# Designing an antibody Fv against CDP-4-dehydro-6-deoxyglucose reductase

The residue to get your bearings from is a glutamate on a strand of the target, CDP-4-dehydro-6-deoxyglucose reductase from Bacillales. In the starting complex, the antibody's CDR-H3 hydrogen-bonds to it and rests against it, while an arginine from CDR-L3 pairs with its charge.

Target sequence: MYKVKVLNQNGIQQELVCKDNQTLLDAANIQGVTINYACKGGGCGLCKIKVNEGSYERGKSSKAVLPDSEREQDYTLACKTFPKSDMQVLV

Starting Fv: VH: QVQLVQSGAEVKKPGASVKVSCKAFGYTGPGQRVHWVRQAPGQGLEWVGWIDGDNGMTRYAQKFQGRVTMTRDTSISTAYMELSRLRSDDTAVYYCARFISNVLEDEDDYWGQGTMVTVSS VL: DIQMTQSPSSVSASVGDRVTIACQASQSILNFLNWYQQRPGKAPQLLIYKATSLFSGVPSRFSGSGSGTDFTLTINSLQPEDFATYYCQQTYSQPRTFGGGTKLEIK

Predicted starting complex, target first:
């Protein structure tokens, strides 16, 4: 179980715990932490977040939704991202 | 406790490359990013980039994009920073660091001793 | 990137004095601000994290305050070992950016 701190644009921080085989979005939904989404398949981009701290693994997602330039800047889709350490993310 | 030990001072000519090593001793937890920060003589601290010690992901400051390469060798707990096409204004002390975590309140802050890189013609 | 502006760039003071150093962020960083001390020829050493928390082993004469965009490091009753350069660092968003530094010199 990894601790994930979710910081929104208004400065509100929420905390969740996430298994390394559980997506950040699924953990957030179960624990009542707000991360936007419209789908869970990685095609819509509404669950896009920025990782400020920690390691993660990406599942498959569209390069149209998450282009390489954004991946290089630690943008990722919460619905396709698995923690590999404790994390802090910006939503 | 973690200790970061860097390779020794280097003197290089313009146009050459330099590769600085940073070996970690002690605990090396997952998700620890090794940051590289340089300091030109009499100047402030300048972030160069980071490498993730577990998965090898990197990010570089835009200023260094295309000239810097960061790698690691997990078998010897060592991170590397290579800077190519050196210029005289690359003369600086280069530090590796693991910054205190925003998430883990009891993690320490660790810096290497610094590596002086002098670029002179 | 979030820009950090420190003031003053240098200050002269005597042993026993009280000194304050300011750091301003280009946007709100909440309390995600660290303070570092750097003695000549040495790597920076962490003093304060999360704006106000004293790092282990740091003397209580050091304190940090502020939130949002405006932050202050205060050194009460300066000691000879406190003459160094001080840097703030924001940790709110990558990359973690540093202020330009404040050199504290003996008068």
């Amino acid at each position: 179980m990894y601790k994930v701190k979710v910081l929104n644009q208004n400065g509100i921080q929420q905390e969740l715990v996430c298994k390394d085989n559980q997506t950040l979005l699924d953990a957030a939904n179960i624990q009542g932490v707000t991360i936007n989404y419209a789908c869970k398949g990685g095609g819509c981009g509404l669950c896009k977040i920025k990782v400020n701290e920690g390691s993660y693994e990406r599942g498959k997602s569209s390069k149209a939704v998450l282009p390489d330039s954004e991946r290089e800047q630690d943008y990722t889709l919460a619905c396709k991202t698995f923690p590999k350490s404790d994390m802090q993310v910006l939503v | 406790q973690v200790q970061l030990v860097q390779s020794g001072a280097e003197v290089k000519k313009p146009g050459a490359s330099v590769k600085v090593s940073c070996k970690a001793f002690g605990y090396t937890g997952p998700g620890q990013r090794v940051h590289w920060v340089r300091q030109a003589p009499g100047q402030g601290l300048e972030w160069v980039g980071w490498i993730d010690g577990d998965n090898g992901m990197t990010r570089y400051a835009q200023k260094f994009q295309g000239r810097v390469t960061m790698t690691r060798d997990t078998s010897i707990s060592t991170a590397y920073m290579e800077l190519s096409r050196l210029r005289s204004d690359d003369t600086a002390v280069y530090y590796c660091a693991r910054f205190i975590s925003n998430v883990l309140e009891d993690e320490d802050d660790y810096w290497g001793q610094g590596t002086m890189v002098t670029v002179s013609s | 990137d979030i820009q950090m502006t420190q003031s003053p760039s240098s200050v002269s003071a005597s042993v026993g004095d009280r000194v304050t150093i300011a750091c301003q962020a280009s946007q709100s960083i909440l309390n995600f601000l660290n303070w570092y001390q750097q003695r000549p020829g040495k790597a920076p050493q962490l003093l304060i994290y999360k704006a106000t928390s004293l790092f282990s082993g740091v003397p209580s004469r050091f304190s940090g305050s502020g939130s949002g965009t405006d932050f202050t490091l205060t050194i009460n009753s300066l000691q000879p070992e406190d003459f160094a350069t001080y840097y703030c660092q924001q940790t709110y968003s990558q990359p973690r950016t540093f202020g330009g530094g404040t050199k504290l010199e003996i008068k």

All structures and binding changes here are computed, with nothing measured at the bench. H: and L: mark the binder's heavy and light chains, and target residues have no prefix. Numbering runs sequentially along each chain and follows no antibody scheme. Each variant is compared with the working design, meaning the best one so far.

## H:N102E

H:N102E is predicted to be harmless but no improvement, so the starting Fv remains the working design. This CDR-H3 asparagine hydrogen-bonds to E53 through its backbone, and both bonds to and leans on Q88. Glutamate keeps the backbone bond and the packing but drops the bond to Q88.

Elsewhere, H:R59 reaches E72 and H:E105 pairs with K3, while H:R33 releases G54 and L:L30 leaves L7 and G11. These changes may roughly cancel.

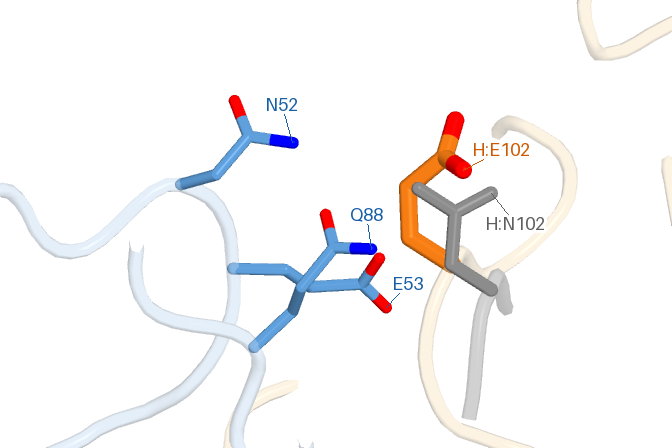
H:N102E beside N52, E53 and Q88, with the old side chain gray, the new one orange and target residues blue. In every panel, a dashed line is a polar contact in that particular model; only those that persist from model to model count as bonds in the text.

## H:R33S

With H:R33S, the Fv is predicted to bind far worse, and the mutation is dropped. The CDR-H1 arginine forms a salt bridge with D74 and a hydrogen bond to the G54 backbone, both in target loops. The variant cannot be placed reliably on the target, so its contacts are unknown. Serine presumably lacks the reach and charge to do the same job.

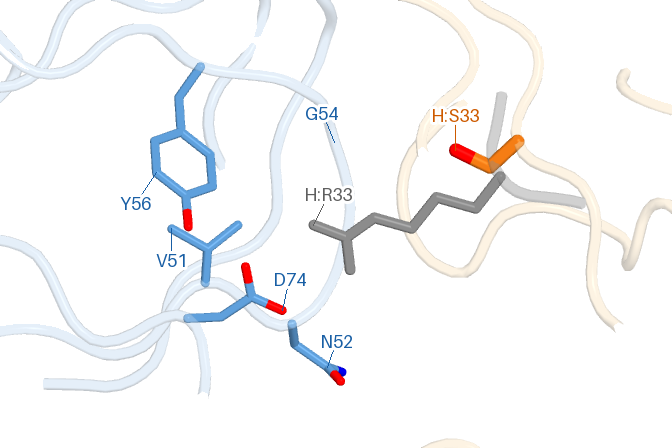
H:R33S overlaid on the earlier pose, near G54, Y56 and D74.

## H:R33E/L:Y92F

The pair H:R33E/L:Y92F is predicted to be very harmful and is discarded. Its binding geometry is uncertain, but in the earlier pose glutamate would put a negative charge near D74. In CDR-L3, L:Y92 lies against L7 and bonds to N52 through its backbone, both of which phenylalanine could in principle do. Given the serine result, losing the arginine is the likelier cause, though this variant cannot separate the two mutations.

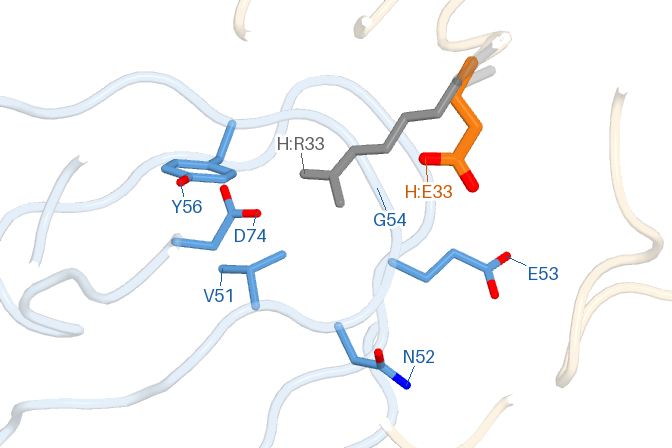
H:R33E overlaid on the earlier pose, with E53, G54, Y56 and D74.

## H:L104K

H:L104K is predicted to bind better and becomes the working design. The CDR-H3 leucine sits against D86, an acidic loop residue, whereas lysine only grazes it. No salt bridge appears, so direct contacts do not explain the gain. A positive charge may simply suit the surroundings of D86 better than a hydrocarbon side chain does.

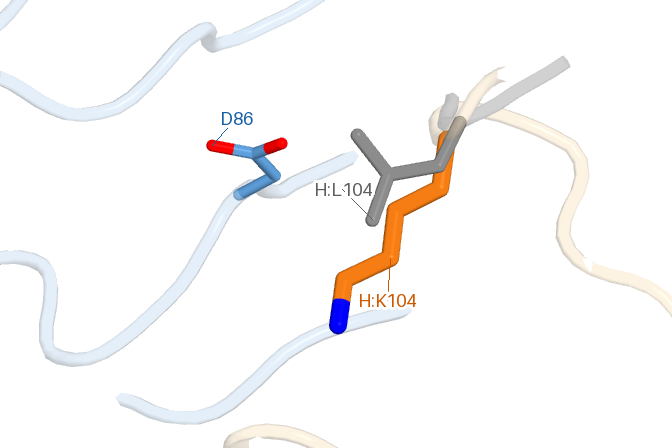
H:L104K next to D86.

## H:G31L

Predicted binding is essentially unchanged by H:G31L, so glycine stays. This CDR-H1 position skims G54, S55 and S85, and the larger leucine finds no lasting partner. A hydrogen bond appears elsewhere, between L:S93 and K50, without any evident benefit.

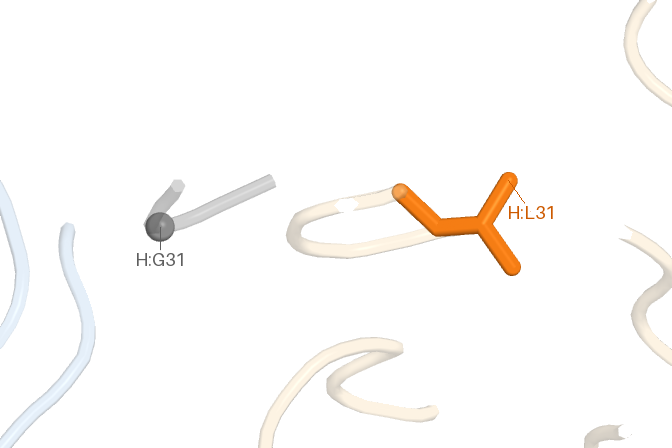
H:G31L, with the old binder overlaid on the new pose and no target residue near enough to draw.

## H:R59D

H:R59D is predicted to be strongly harmful, and the arginine is retained. In the working design this CDR-H2 residue lies close to the like charge of K50, which looks unfavorable, but it also hydrogen-bonds to and rests on Q73. The aspartate variant has no dependable pose. The short acid probably cannot reach Q73, and it may be repelled by E72 and D74. One awkward charge pair says little about a residue's overall contribution.

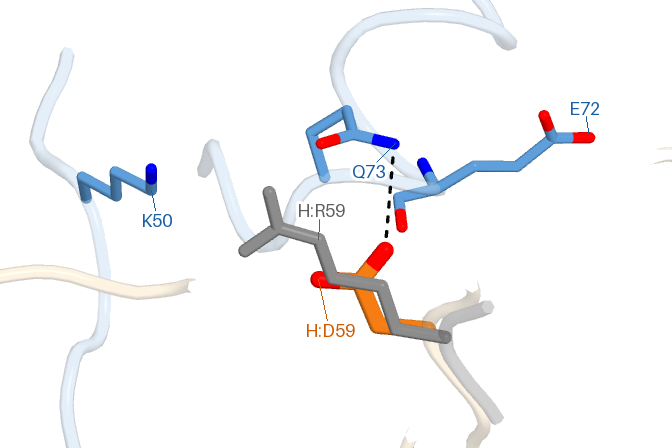
H:R59D with K50, E72 and Q73.

## H:V103Q

The H:V103Q variant is predicted to bind much worse and is set aside. Valine in CDR-H3 nestles against K5, D86 and Q88, while glutamine yields no trustworthy complex. Those neighbors are polar, but their side chains also offer carbon surfaces. A nonpolar residue probably fits against these, whereas an amide would have to shed water and find hydrogen-bond partners.

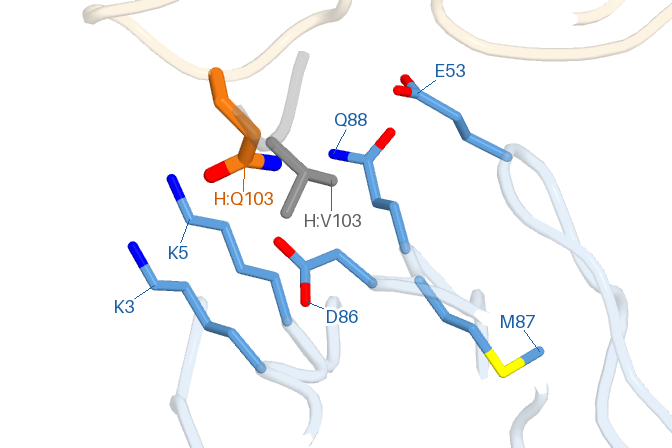
H:V103Q overlaid on the earlier pose, among K5, E53, D86, M87 and Q88.

## H:G53P/H:D54G

Together, H:G53P/H:D54G are predicted to be helpful, and both join H:L104K in the working design. In CDR-H2, H:G53 has no stable target contact and H:D54 only brushes S55. Neither replacement holds a contact, so the interface offers no direct explanation. Proline may stiffen the loop, glycine may ease its turn, or removing a negative charge may help. Neither mutation can be credited alone.

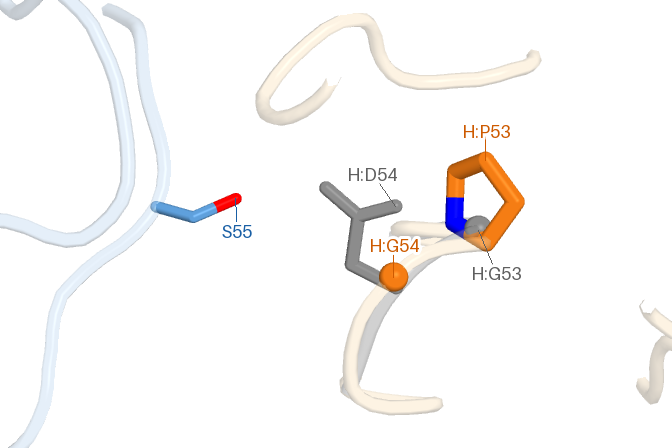
H:G53P/H:D54G near S55.

## L:F32Y

L:F32Y is predicted to be neutral and is not carried forward. The CDR-L1 ring lies against L7 either way, and the added hydroxyl makes hydrogen bonds to Q13 and Q88. Such bonds replace ones made with water, which may be why they bring no net gain.

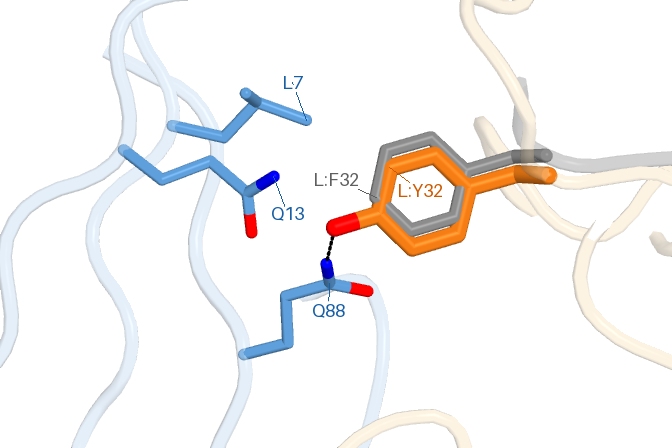
L:F32Y with L7, Q13 and Q88.

## L:P95R

Adding L:P95R gives an Fv that is predicted to bind better, making it the new working design. The CDR-L3 proline has no persistent contact, whereas arginine forms a salt bridge with E72, in a target helix, and hydrogen-bonds to its backbone.

The pose also shifts. H:R33 gives up its salt bridge with D74, settles against G54 and bonds to S55 and S85. H:W50 leaves D74, and H:R59 is no longer close to K50. The gain could come from the hold on E72, the rearrangement or both.

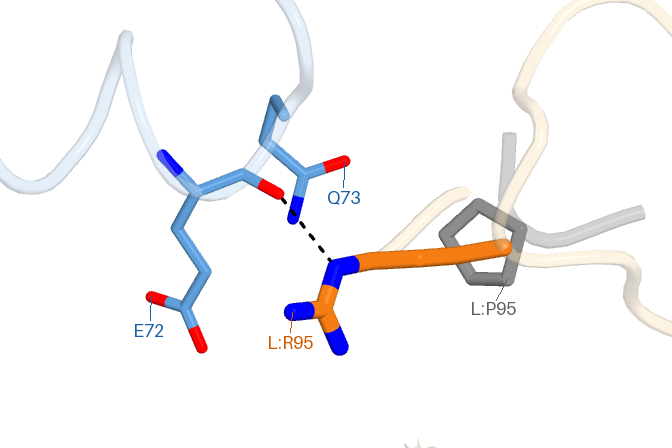
L:P95R beside E72 and Q73, with the old binder overlaid on the new pose.

## L:Y92F

On its own, L:Y92F is predicted to be harmless, with no gain to displace tyrosine. In the current pose either ring rests on K50 and L90, and the backbone bond to N52 persists, so the hydroxyl looks dispensable. H:V103 loses contact with D86, and L:R95 loses its salt bridge with E72. The result supports blaming H:R33E for the earlier pair's outcome, although the background has since changed.

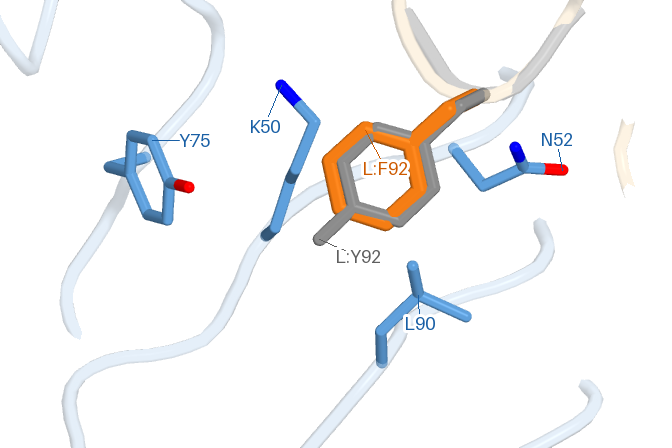
L:Y92F among K50, N52, Y75 and L90.

## H:V103M/L:T91N

H:V103M/L:T91N is predicted to bind about as well as the working design, and neither mutation is kept. Methionine reproduces valine's backbone bond to K5 and its packing against E53, D86, M87 and Q88. In CDR-L3, asparagine keeps threonine's backbone bond to N52. Elsewhere, H:M57 comes off S55 and the salt bridge from L:R96 to E53 disappears.

Methionine is about as long as glutamine, which suggests that H:V103Q suffers from polarity more than size. The different background and the accompanying mutation make that tentative.

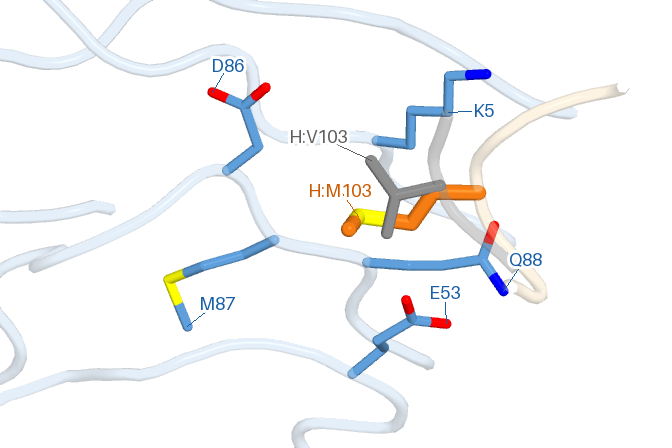
H:V103M with K5, E53, D86, M87 and Q88.

## H:G31A

H:G31A makes no appreciable difference to predicted binding, and glycine again stays. Neither residue holds a target contact in this pose. The contacts of H:R33 with S85 and H:V103 with D86 lapse at no apparent cost, as does the L:R95 salt bridge.

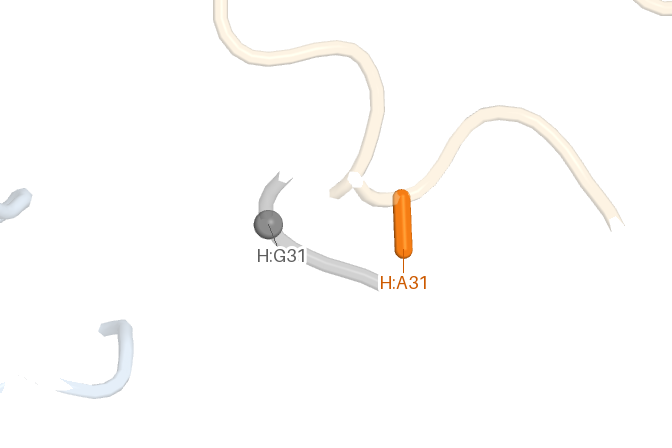
H:G31A, with the old binder overlaid on the new pose and no target residue within drawing range.

## H:S101N

H:S101N is predicted to be neither helpful nor harmful, leaving the working design unchanged. The CDR-H3 serine hydrogen-bonds to E53, while asparagine simply lies against it. Other residues may compensate: H:R33 gains a salt bridge with E53, H:N102 presses against that glutamate, and H:V103 packs against K5. The bond from H:R33 to S85 and the L:R95 salt bridge are lost.

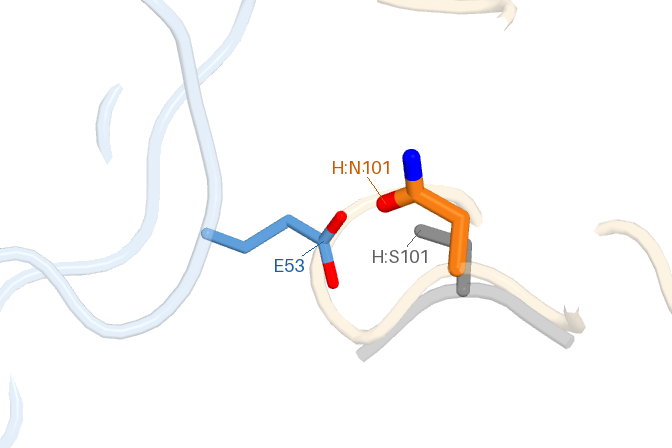
H:S101N beside E53.

## L:F32T

With L:F32T, the Fv is predicted to bind worse, so phenylalanine is kept. Its ring covers L7, N52 and L90 on the target's strands, whereas threonine hardly reaches L7 and N52. New packing of L:L30 against L7 and Q9, and of H:N102 against Q88, comes with lost contacts to S55, Y56 and S85. Since tyrosine is tolerated, the likely need here is a broad ring over the leucines.

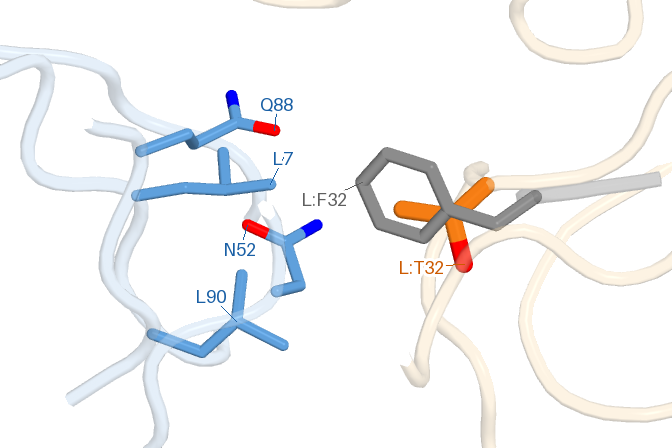
L:F32T with L7, N52, Q88 and L90.

## H:G53P/H:D54G/H:L104K/L:P95R

The best design overall carries H:G53P/H:D54G/H:L104K/L:P95R. It is predicted to bind far better than the starting Fv, and its interface is modelled with confidence.

Final Fv: VH: QVQLVQSGAEVKKPGASVKVSCKAFGYTGPGQRVHWVRQAPGQGLEWVGWIDPGNGMTRYAQKFQGRVTMTRDTSISTAYMELSRLRSDDTAVYYCARFISNVKEDEDDYWGQGTMVTVSS VL: DIQMTQSPSSVSASVGDRVTIACQASQSILNFLNWYQQRPGKAPQLLIYKATSLFSGVPSRFSGSGSGTDFTLTINSLQPEDFATYYCQQTYSQRRTFGGGTKLEIK

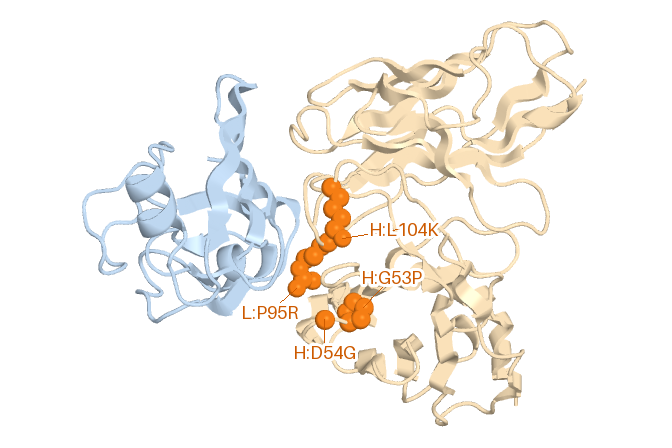
The final complex, with the target pale blue, the binder pale orange and side chains that differ from the start as orange spheres.

## What this target wants from a binder

The predictions favor a polar center built around N52 and E53. L:T91, L:Y92 and H:N102 hydrogen-bond to N52, while H:S101, H:N102 and L:R96 engage E53. Several of these bonds use the binder's backbone, which may explain why modest side-chain changes are tolerated.

Beside that center, they favor nonpolar packing: an aromatic ring at L:32 over L7 and L90, and valine or methionine at H:103 against D86, M87 and Q88. Tyrosine and phenylalanine both serve at L:92.

They also favor arginine at H:33, H:59 and L:95. In the final pose these engage S55 and S85, Y56 and D74, and E72, respectively. The E72 salt bridge disappears in several neutral variants, so it is unlikely to be the whole benefit of L:R95. Lysine at H:104 and the H:P53/H:G54 pair are predicted to help despite little or no direct contact.

The changes to avoid, by these predictions, are serine or probably an acid at H:33, aspartate at H:59, glutamine at H:103 and a small polar residue at L:32. Extra bulk at H:31 and extra hydrogen bonds from L:32 bring no predicted gain.